Fitting a small helical binder to a bacterial ribonuclease

An isoleucine sits on a loop of a ribonuclease from Planctomycetota, a greasy side chain with acidic neighbours on either side. That enzyme is our target, and the isoleucine is a landmark of the site where a 63-residue minibinder rests. Every structure and outcome here comes from computation, so each is a plausible estimate and none is a measurement.

The target sequence: MPPDLIINVDGGSRGNPGPAATGIIIATPDGIEILTRGEFIGEATNNVAEYRALIDALNRAPDYLRKVAAPELEVRSDSELLVKQMKGEYRIKNAGLKPLAIEAQRLMKAFRKVTFVHIYREANERADKLCNRAMNTRGVVEELD

The starting binder: MTKAERRQRLANLYRKMKRTIRERRREMRERGLEDDPEAQAALNRLYRIQGYILVQLLQVIRQ

In silico complex, binder last:
Amino acid sequence: MPPDLIINVDGGSRGNPGPAATGIIIATPDGIEILTRGEFIGEATNNVAEYRALIDALNRAPDYLRKVAAPELEVRSDSELLVKQMKGEYRIKNAGLKPLAIEAQRLMKAFRKVTFVHIYREANERADKLCNRAMNTRGVVEELD
Amino acid sequence: MTKAERRQRLANLYRKMKRTIRERRREMRERGLEDDPEAQAALNRLYRIQGYILVQLLQVIRQ
Repeated sequence: MPPDLIINVDGGSRGNPGPAATGIIIATPDGIEILTRGEFIGEATNNVAEYRALIDALNRAPDYLRKVAAPELEVRSDSELLVKQMKGEYRIKNAGLKPLAIEAQRLMKAFRKVTFVHIYREANERADKLCNRAMNTRGVVEELD
Repeated sequence: MTKAERRQRLANLYRKMKRTIRERRREMRERGLEDDPEAQAALNRLYRIQGYILVQLLQVIRQ
């Protein structure tokens, strides 16, 4: 059974830590992009930015699913660490990441099921562009024209 | 009309509404109307229509 929404997330920083941003795309399974958003988040590590993108997407997704019973999501990330940690395959020892993973898990309770899929960076180019544009503008980006 | 045809029609309506909203927001910015209550109410009406189309689209996709 296909998910109700497919979500691409990306986070990055220039330096580790350094100026950082998130990029998210929420789409239908058919590929219709409902939300495209990049956001500058200040100073962070790459892994913190990846988790902040996940949290932003999980916060926003319920708004599109109000009339969908028992909603199911598929989250796509090019961060193998994030995907394996959220699937419970890797232990989270980093003190900076642990609270973010806990918050993501709390937000996931709004959905019947959240599936995490590792994808390669080449398959995540649109979320990456949102992230880079938000970092360049130090603001919010809502379109990829 | 088949399920596939209805889905495509709803998808096309959603894309058209997305473009319409984008153009309206740009016009409001250019005319300095972003804080105007009547302009915001009109924009919110477009978002509500878009939301309805999305609900219909997601229901058809799920079937």

The landmark is the target's Ile32, and the binder's first helix meets it with Ala11, Tyr14 and Arg15. On the same helix, Arg7 forms a salt bridge with the target's Asp30, and Lys18 hydrogen-bonds to the backbone of its Glu33. The second helix lays Leu54 against the target's Ile34 and Tyr64, and Leu58 against its Val68. Each variant below is made from the best design so far, the incumbent, and compared with it. All replacements are in the binder.

The first variant combines Tyr47→Lys, Gln50→Lys, Gln59→Leu and Ile61→His, all on the second helix, and it outperforms the starting design in silico. Position 50 had no stable partner, but as lysine it forms a salt bridge with Asp145 at the target's acidic tail. His61 keeps the isoleucine's contacts with the target's Pro29 and Asp30 and gives up Thr28. Position 47 stays off the interface, and position 59 still only grazes the target's Lys67. Meanwhile, the binder's Arg7 loses its salt bridge, and its Arg15 and Arg22 ease away from the target's Ile32 and Glu143. The new charge pair and a polar ring beside an aspartate are both plausible gains, though their effects cannot be separated. This variant becomes the incumbent.

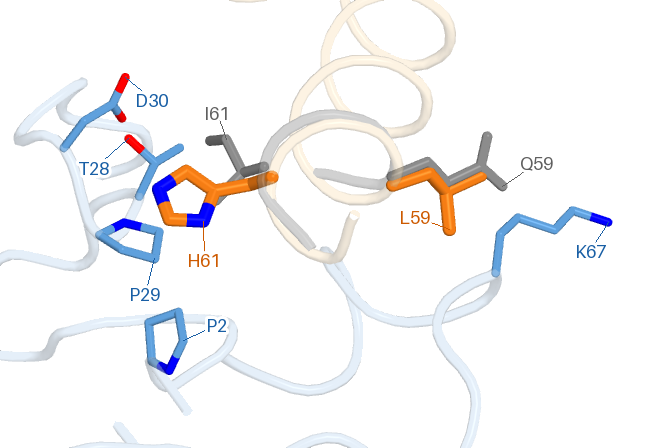
Ile61→His and Gln59→Leu near the target's Thr28, Pro29, Asp30 and Lys67, with old side chains in gray, new ones in orange and target residues in blue. Only one of the repeated predictions is pictured each time, with dashes for its possible hydrogen bonds; a bond that most other predictions lack is treated as absent in the text.

With Ala11→Gly, Tyr14→Arg, Arg15→Phe and Val55→Ile, computed binding goes down sharply. In the incumbent, Ala11 and Tyr14 rest on the target's Ile32, Arg15 brushes it, and Val55 lies against the target's Lys67. The variant cannot be placed reliably, so its contacts are unknown. Exchanging an aromatic ring for a charge beside an isoleucine may be costly, but it is only one suspect among several.

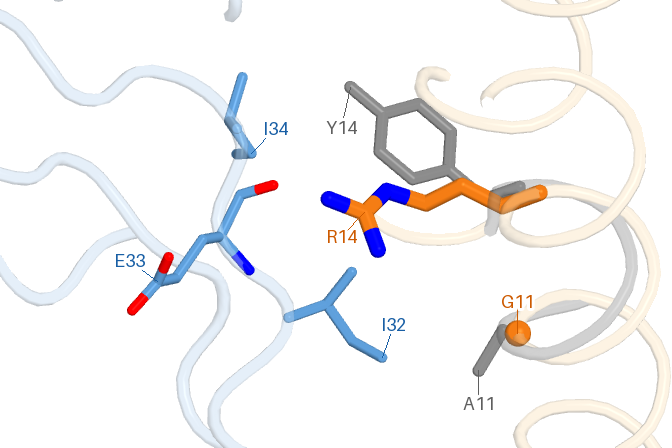
Tyr14→Arg and Ala11→Gly, overlaid on the earlier design's pose, with the target's Ile32, Glu33 and Ile34.

Lys50→Arg and Leu57→Phe together rank far worse than the incumbent. Arginine keeps the positive charge but loses the salt bridge to the target's Asp145. Leu57, on the second helix, sits against the target's Thr28 and Ile32, and the larger phenylalanine reaches Asp30 too, while the binder's His61 loses its hold on that aspartate. Elsewhere, the binder's Arg7 regains its salt bridge and its Tyr14 reaches the target's Ile34. New contacts evidently do not guarantee a better design.

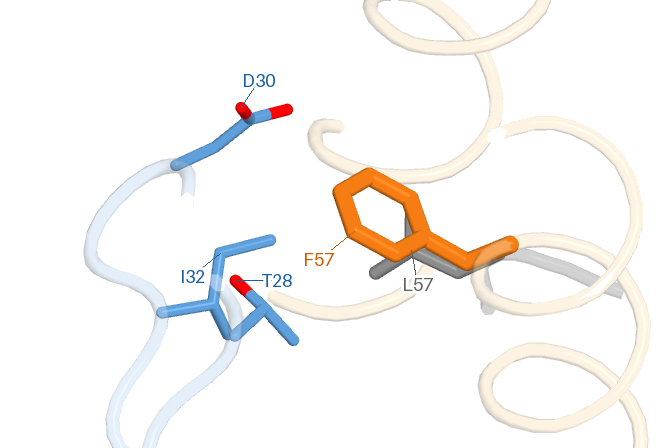
Leu57→Phe among the target's Thr28, Asp30 and Ile32.

Pairing Arg22→Met with Leu57→Ala gives a variant that underperforms in silico. Arg22, on the first helix, was lying against the target's Asp145, and the uncharged methionine finds no lasting partner. Alanine at 57 loses the target's Thr28 and only skims Ile32. Both replacements give up contact, which probably explains the decline, and the return of the binder's Arg7 salt bridge does not make up for it.

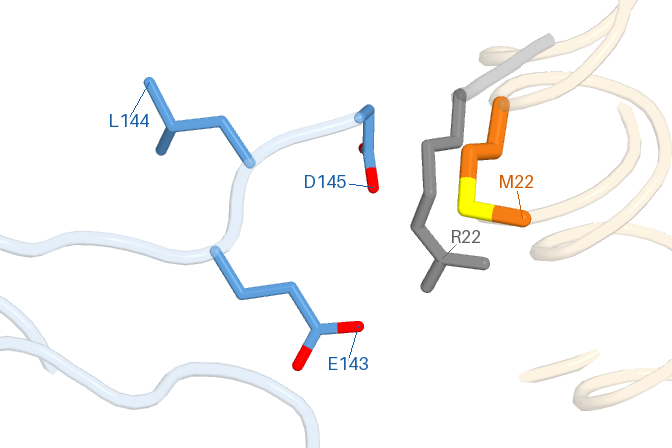
Arg22→Met near the target's Glu143, Leu144 and Asp145.

Lys18→Pro with Leu58→Ile ranks worse. The lysine's hydrogen bond to the backbone of the target's Glu33 disappears, leaving proline with a glancing touch on the target's Leu144. Isoleucine at 58 stays on the target's Val68 but trades Thr28 for Asp4 and Leu5. Proline lacks the backbone hydrogen that a residue in mid-helix needs, so it is the likelier culprit, although the pair is only tested together.

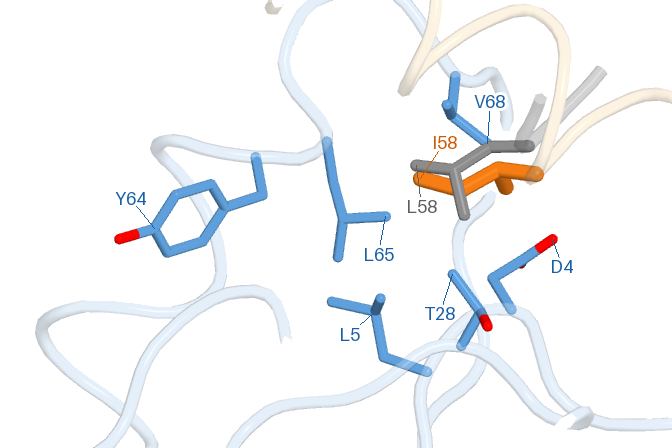
Leu58→Ile with the target's Asp4, Leu5, Thr28 and Val68.

After Tyr14→Phe and Leu57→Thr, computed binding goes down a long way. Phenylalanine rests on the target's Ile32 as tyrosine did, so the contacts reveal no cost for removing the hydroxyl. Threonine, shorter and more polar than leucine, leaves that isoleucine and hardly reaches the target's Thr28. This points toward lost hydrophobic contact at position 57, without clearing position 14.

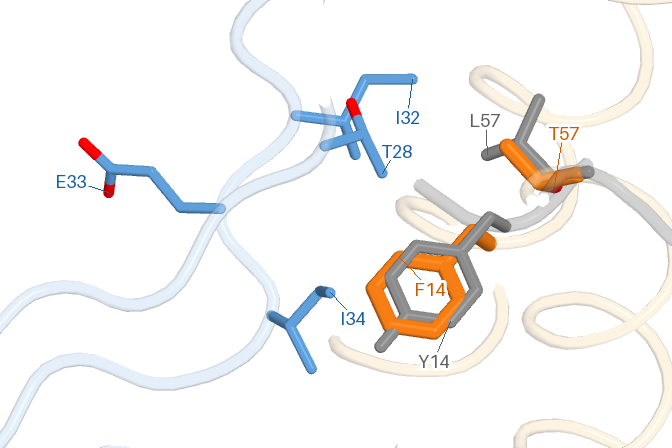
Tyr14→Phe and Leu57→Thr beside the target's Thr28, Ile32, Glu33 and Ile34.

A variant carrying Lys18→Ser and Ile21→Gly underperforms the incumbent in silico. Serine gives up the hydrogen bond to the target's Glu33 and lies against its Asp145 instead, while glycine loses the faint touch that Ile21 had on that aspartate. The binder's Lys50 adds packing and a backbone hydrogen bond there, and its Arg15 settles onto the target's Ile32. Those gains may be outweighed by the missing lysine bond, or by a flexible glycine loosening this stretch of helix.

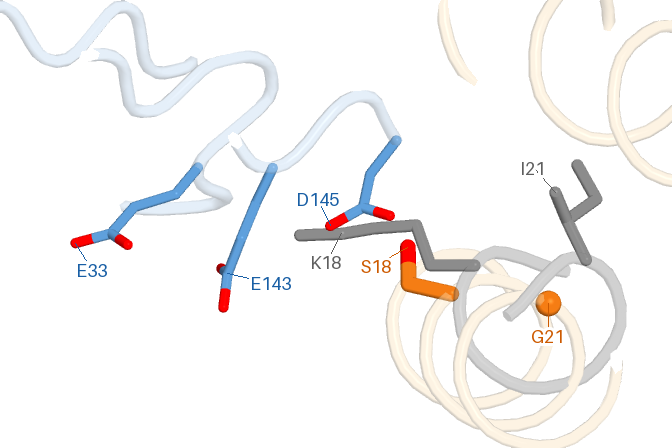
Lys18→Ser and Ile21→Gly with the target's Glu33, Glu143 and Asp145.

The combination of Arg25→Ile, Val55→Leu, Leu57→His and Arg62→Ala ranks far worse. No trustworthy arrangement of the complex emerges, but the incumbent shows what is at stake. Arg62, at the end of the second helix, forms a salt bridge with the target's Asp4 and hydrogen-bonds to the backbone of its Ala69 and Ala70. An alanine side chain can do neither. The variant also removes the arginine that bonds to the backbone of the target's Asp145, and alters the side chains resting on its Lys67, Thr28 and Ile32.

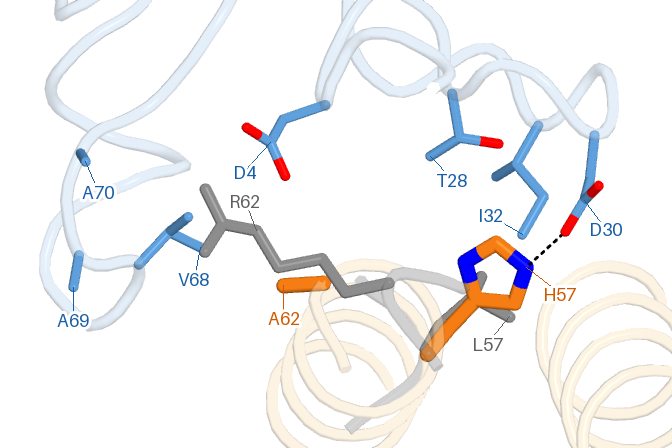
Arg62→Ala and Leu57→His with the target's Asp4, Thr28, Ile32, Ala69 and Ala70.

Computed binding goes down with Tyr14→Trp and Ile21→Val. Tryptophan keeps the contact with the target's Ile32, extends to Ile34 and hydrogen-bonds to the backbone of Glu33. Valine loses only a marginal contact with the target's Asp145. On paper this looks like a good trade, and the contacts do not explain the result.

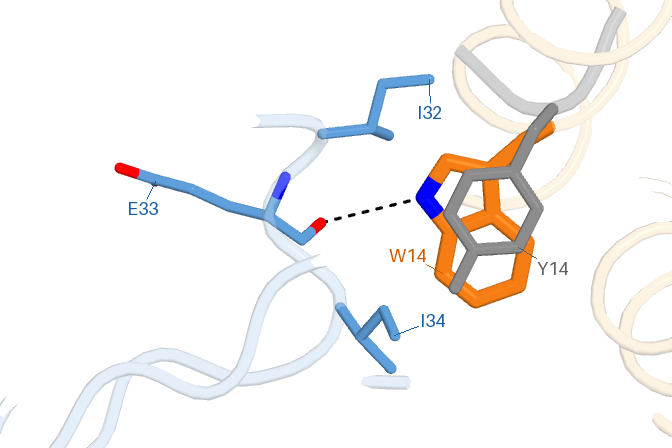
Tyr14→Trp beside the target's Ile32, Glu33 and Ile34.

The variant with Arg15→Glu and Gln63→Glu ranks better than the incumbent. Position 15 grazes the target's Ile32 both before and after, and position 63, at the binder's tip, has no stable partner in either form, so direct contacts offer no explanation. One possibility is that acidic residues ease repulsion within a binder crowded with arginine and lysine. Both glutamates are carried forward in the new incumbent.

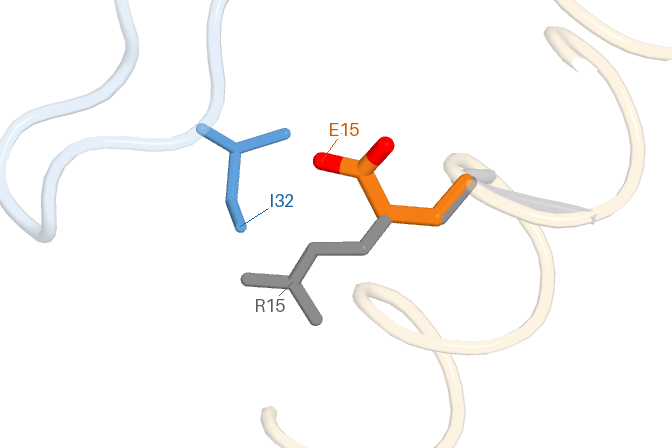
Arg15→Glu next to the target's Ile32.

Arg7→Asn plus Arg25→Gln underperforms in silico by a wide margin. In the incumbent, these arginines lie toward opposite ends of the first helix, with Arg7 paired with the target's Asp30 and Arg25 resting on its Leu144. The variant has no dependable placement. Shorter, neutral, polar side chains may fail to hold either spot, though the blame cannot be divided between them.

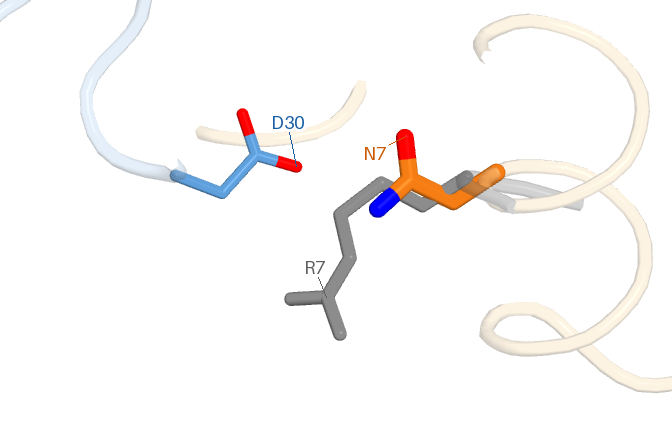
Arg7→Asn next to the target's Asp30.

With Arg22→Gly and Leu58→Lys, the design ranks far worse. Arg22 was only brushing the target's Leu144, whereas Leu58 was nestled against its Thr28 and Val68. The new complex is too uncertain to read. Putting a charge into a largely nonpolar contact is usually expensive, and glycine may add to the damage by weakening the first helix.

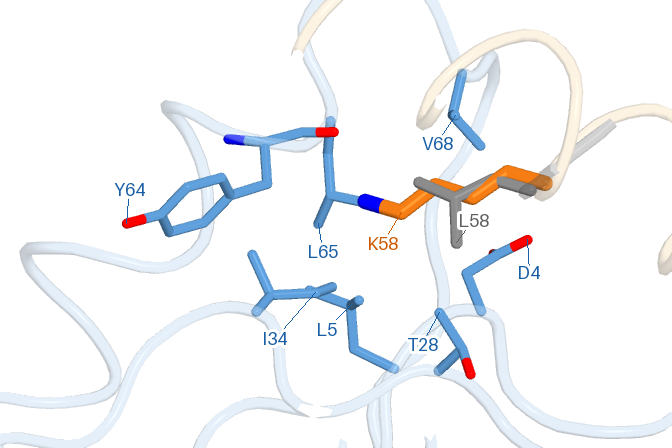
Leu58→Lys, superimposed on the earlier design's pose, with the target's Leu5, Thr28, Tyr64 and Val68.

Tyr14→His, Lys16→Arg, Lys50→Met and His61→Ile arrive together, and computed binding goes down steeply. Lys16 has no regular partner in the incumbent, but the others do. Tyr14 covers the target's Ile32, Lys50 lies against its Asp145, and His61 rests on its Pro29 and Asp30, now with a hydrogen bond to the latter. With no reliable model of the variant's interface, any of these could be responsible.

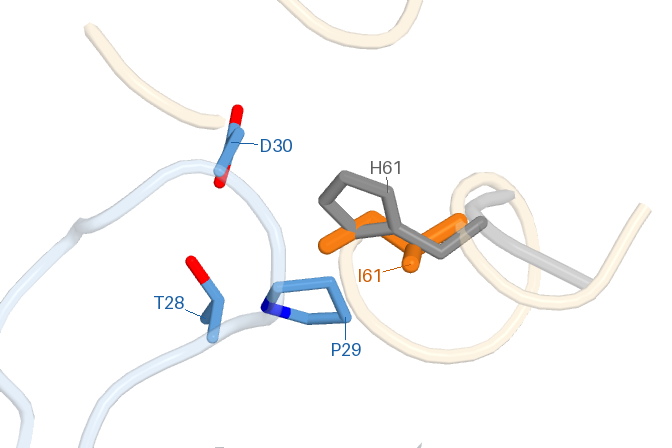
His61→Ile, laid onto the earlier design's pose, with the target's Thr28, Pro29 and Asp30.

Taken on their own, Lys50→Met and His61→Ile also rank far worse. The binder again finds no convincing position, so this pair is enough to cause a large drop without the changes at 14 and 16. Methionine removes a positive charge near the target's Asp145, and isoleucine, the original residue at 61, has no side-chain group to hydrogen-bond with the target's Asp30. A reasonable inference is that at least one of these aspartates favors a polar partner.

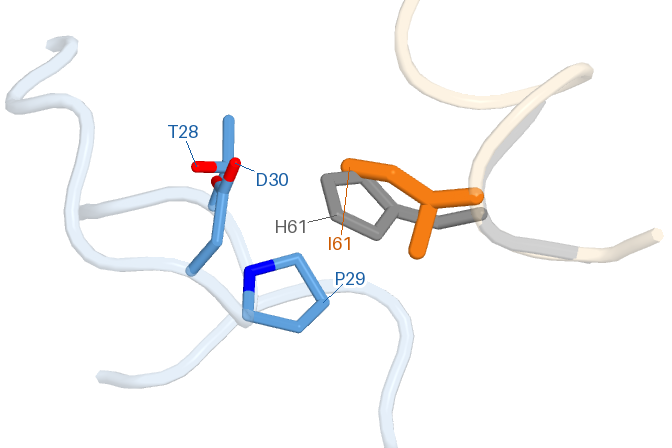
His61→Ile beside the target's Thr28, Pro29 and Asp30, shown in the earlier design's pose.

A variant with Arg25→Ser, Lys50→Arg, Leu54→Gln and Leu57→Phe heavily underperforms in silico. Its placement is unresolved, leaving only the old contacts as a guide. Leu54 was pressed against the target's Ile34 and Tyr64, a hydrophobic surface that probably suits glutamine poorly. The other replacements alter residues that touched the target's Leu144, Asp145 and Thr28. Arg50 and Phe57 have already fared badly as a pair, so the drop cannot be pinned on position 54.

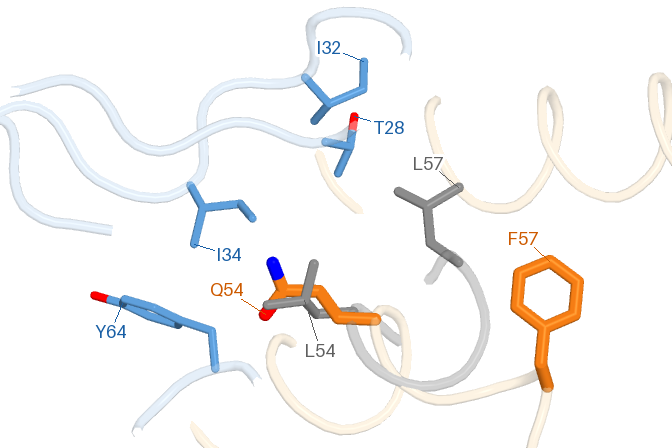
Leu54→Gln and Leu57→Phe, overlaid on the earlier design's pose, with the target's Thr28, Ile32, Ile34 and Tyr64.

With Arg7→Ile and Ala11→Gly, computed binding goes up. Isoleucine exchanges the salt bridge to the target's Asp30 for simple packing against it. Glycine keeps only a trace of alanine's contact with the target's Ile32, while the binder's Glu15 now settles onto that residue. The helix may be seating itself a little differently, though neither replacement can take the credit alone. The salt bridge is evidently dispensable, and Gly11, earlier part of a much poorer variant, is acceptable in this company. Both replacements are kept.

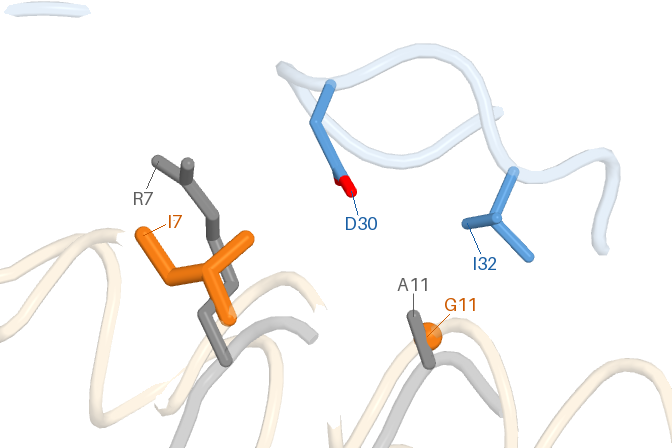
Arg7→Ile and Ala11→Gly with the target's Asp30 and Ile32.

That variant is the best overall. It ranks far better than the start and has a confidently predicted interface. It carries Arg7→Ile, Ala11→Gly, Arg15→Glu, Tyr47→Lys, Gln50→Lys, Gln59→Leu, Ile61→His and Gln63→Glu.

The final binder: MTKAERIQRLGNLYEKMKRTIRERRREMRERGLEDDPEAQAALNRLKRIKGYILVQLLLVHRE

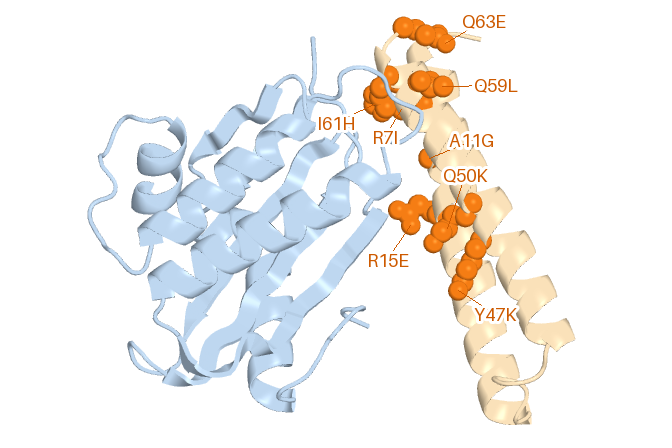
The whole final complex, with the target in pale blue, the binder in pale orange and side chains that differ from the start as orange spheres.

For this target, the predictions favor a hydrophobic stripe on the binder's second helix with polar residues at its end. Leu54 meets the target's Ile34 and Tyr64, Val55 its Lys67, Leu57 its Thr28, and Leu58 its Leu5, Thr28 and Val68. Beyond them, His61 hydrogen-bonds to the target's Asp30, and Arg62 engages its Asp4 and the backbone of Ala69 and Ala70. The binder's Lys50 is worth keeping alongside His61, although its contact with the target's tail is not a firm part of the final interface.

On the first helix, the favored design has tyrosine at 14 against the target's Ile32, with Glu15 alongside, and a long hydrogen-bond donor, Lys18, reaching the backbone of the target's Glu33. Binder positions 7, 11 and 15 leave room for change. The predictions argue against polar or charged residues in the leucine stripe, a larger or smaller side chain at 57, substitutes for Tyr14, and proline or glycine at positions 18, 21 and 22 where they were tried. Since every variant changes several residues at once, these are patterns across combinations, and none is proof about a single position.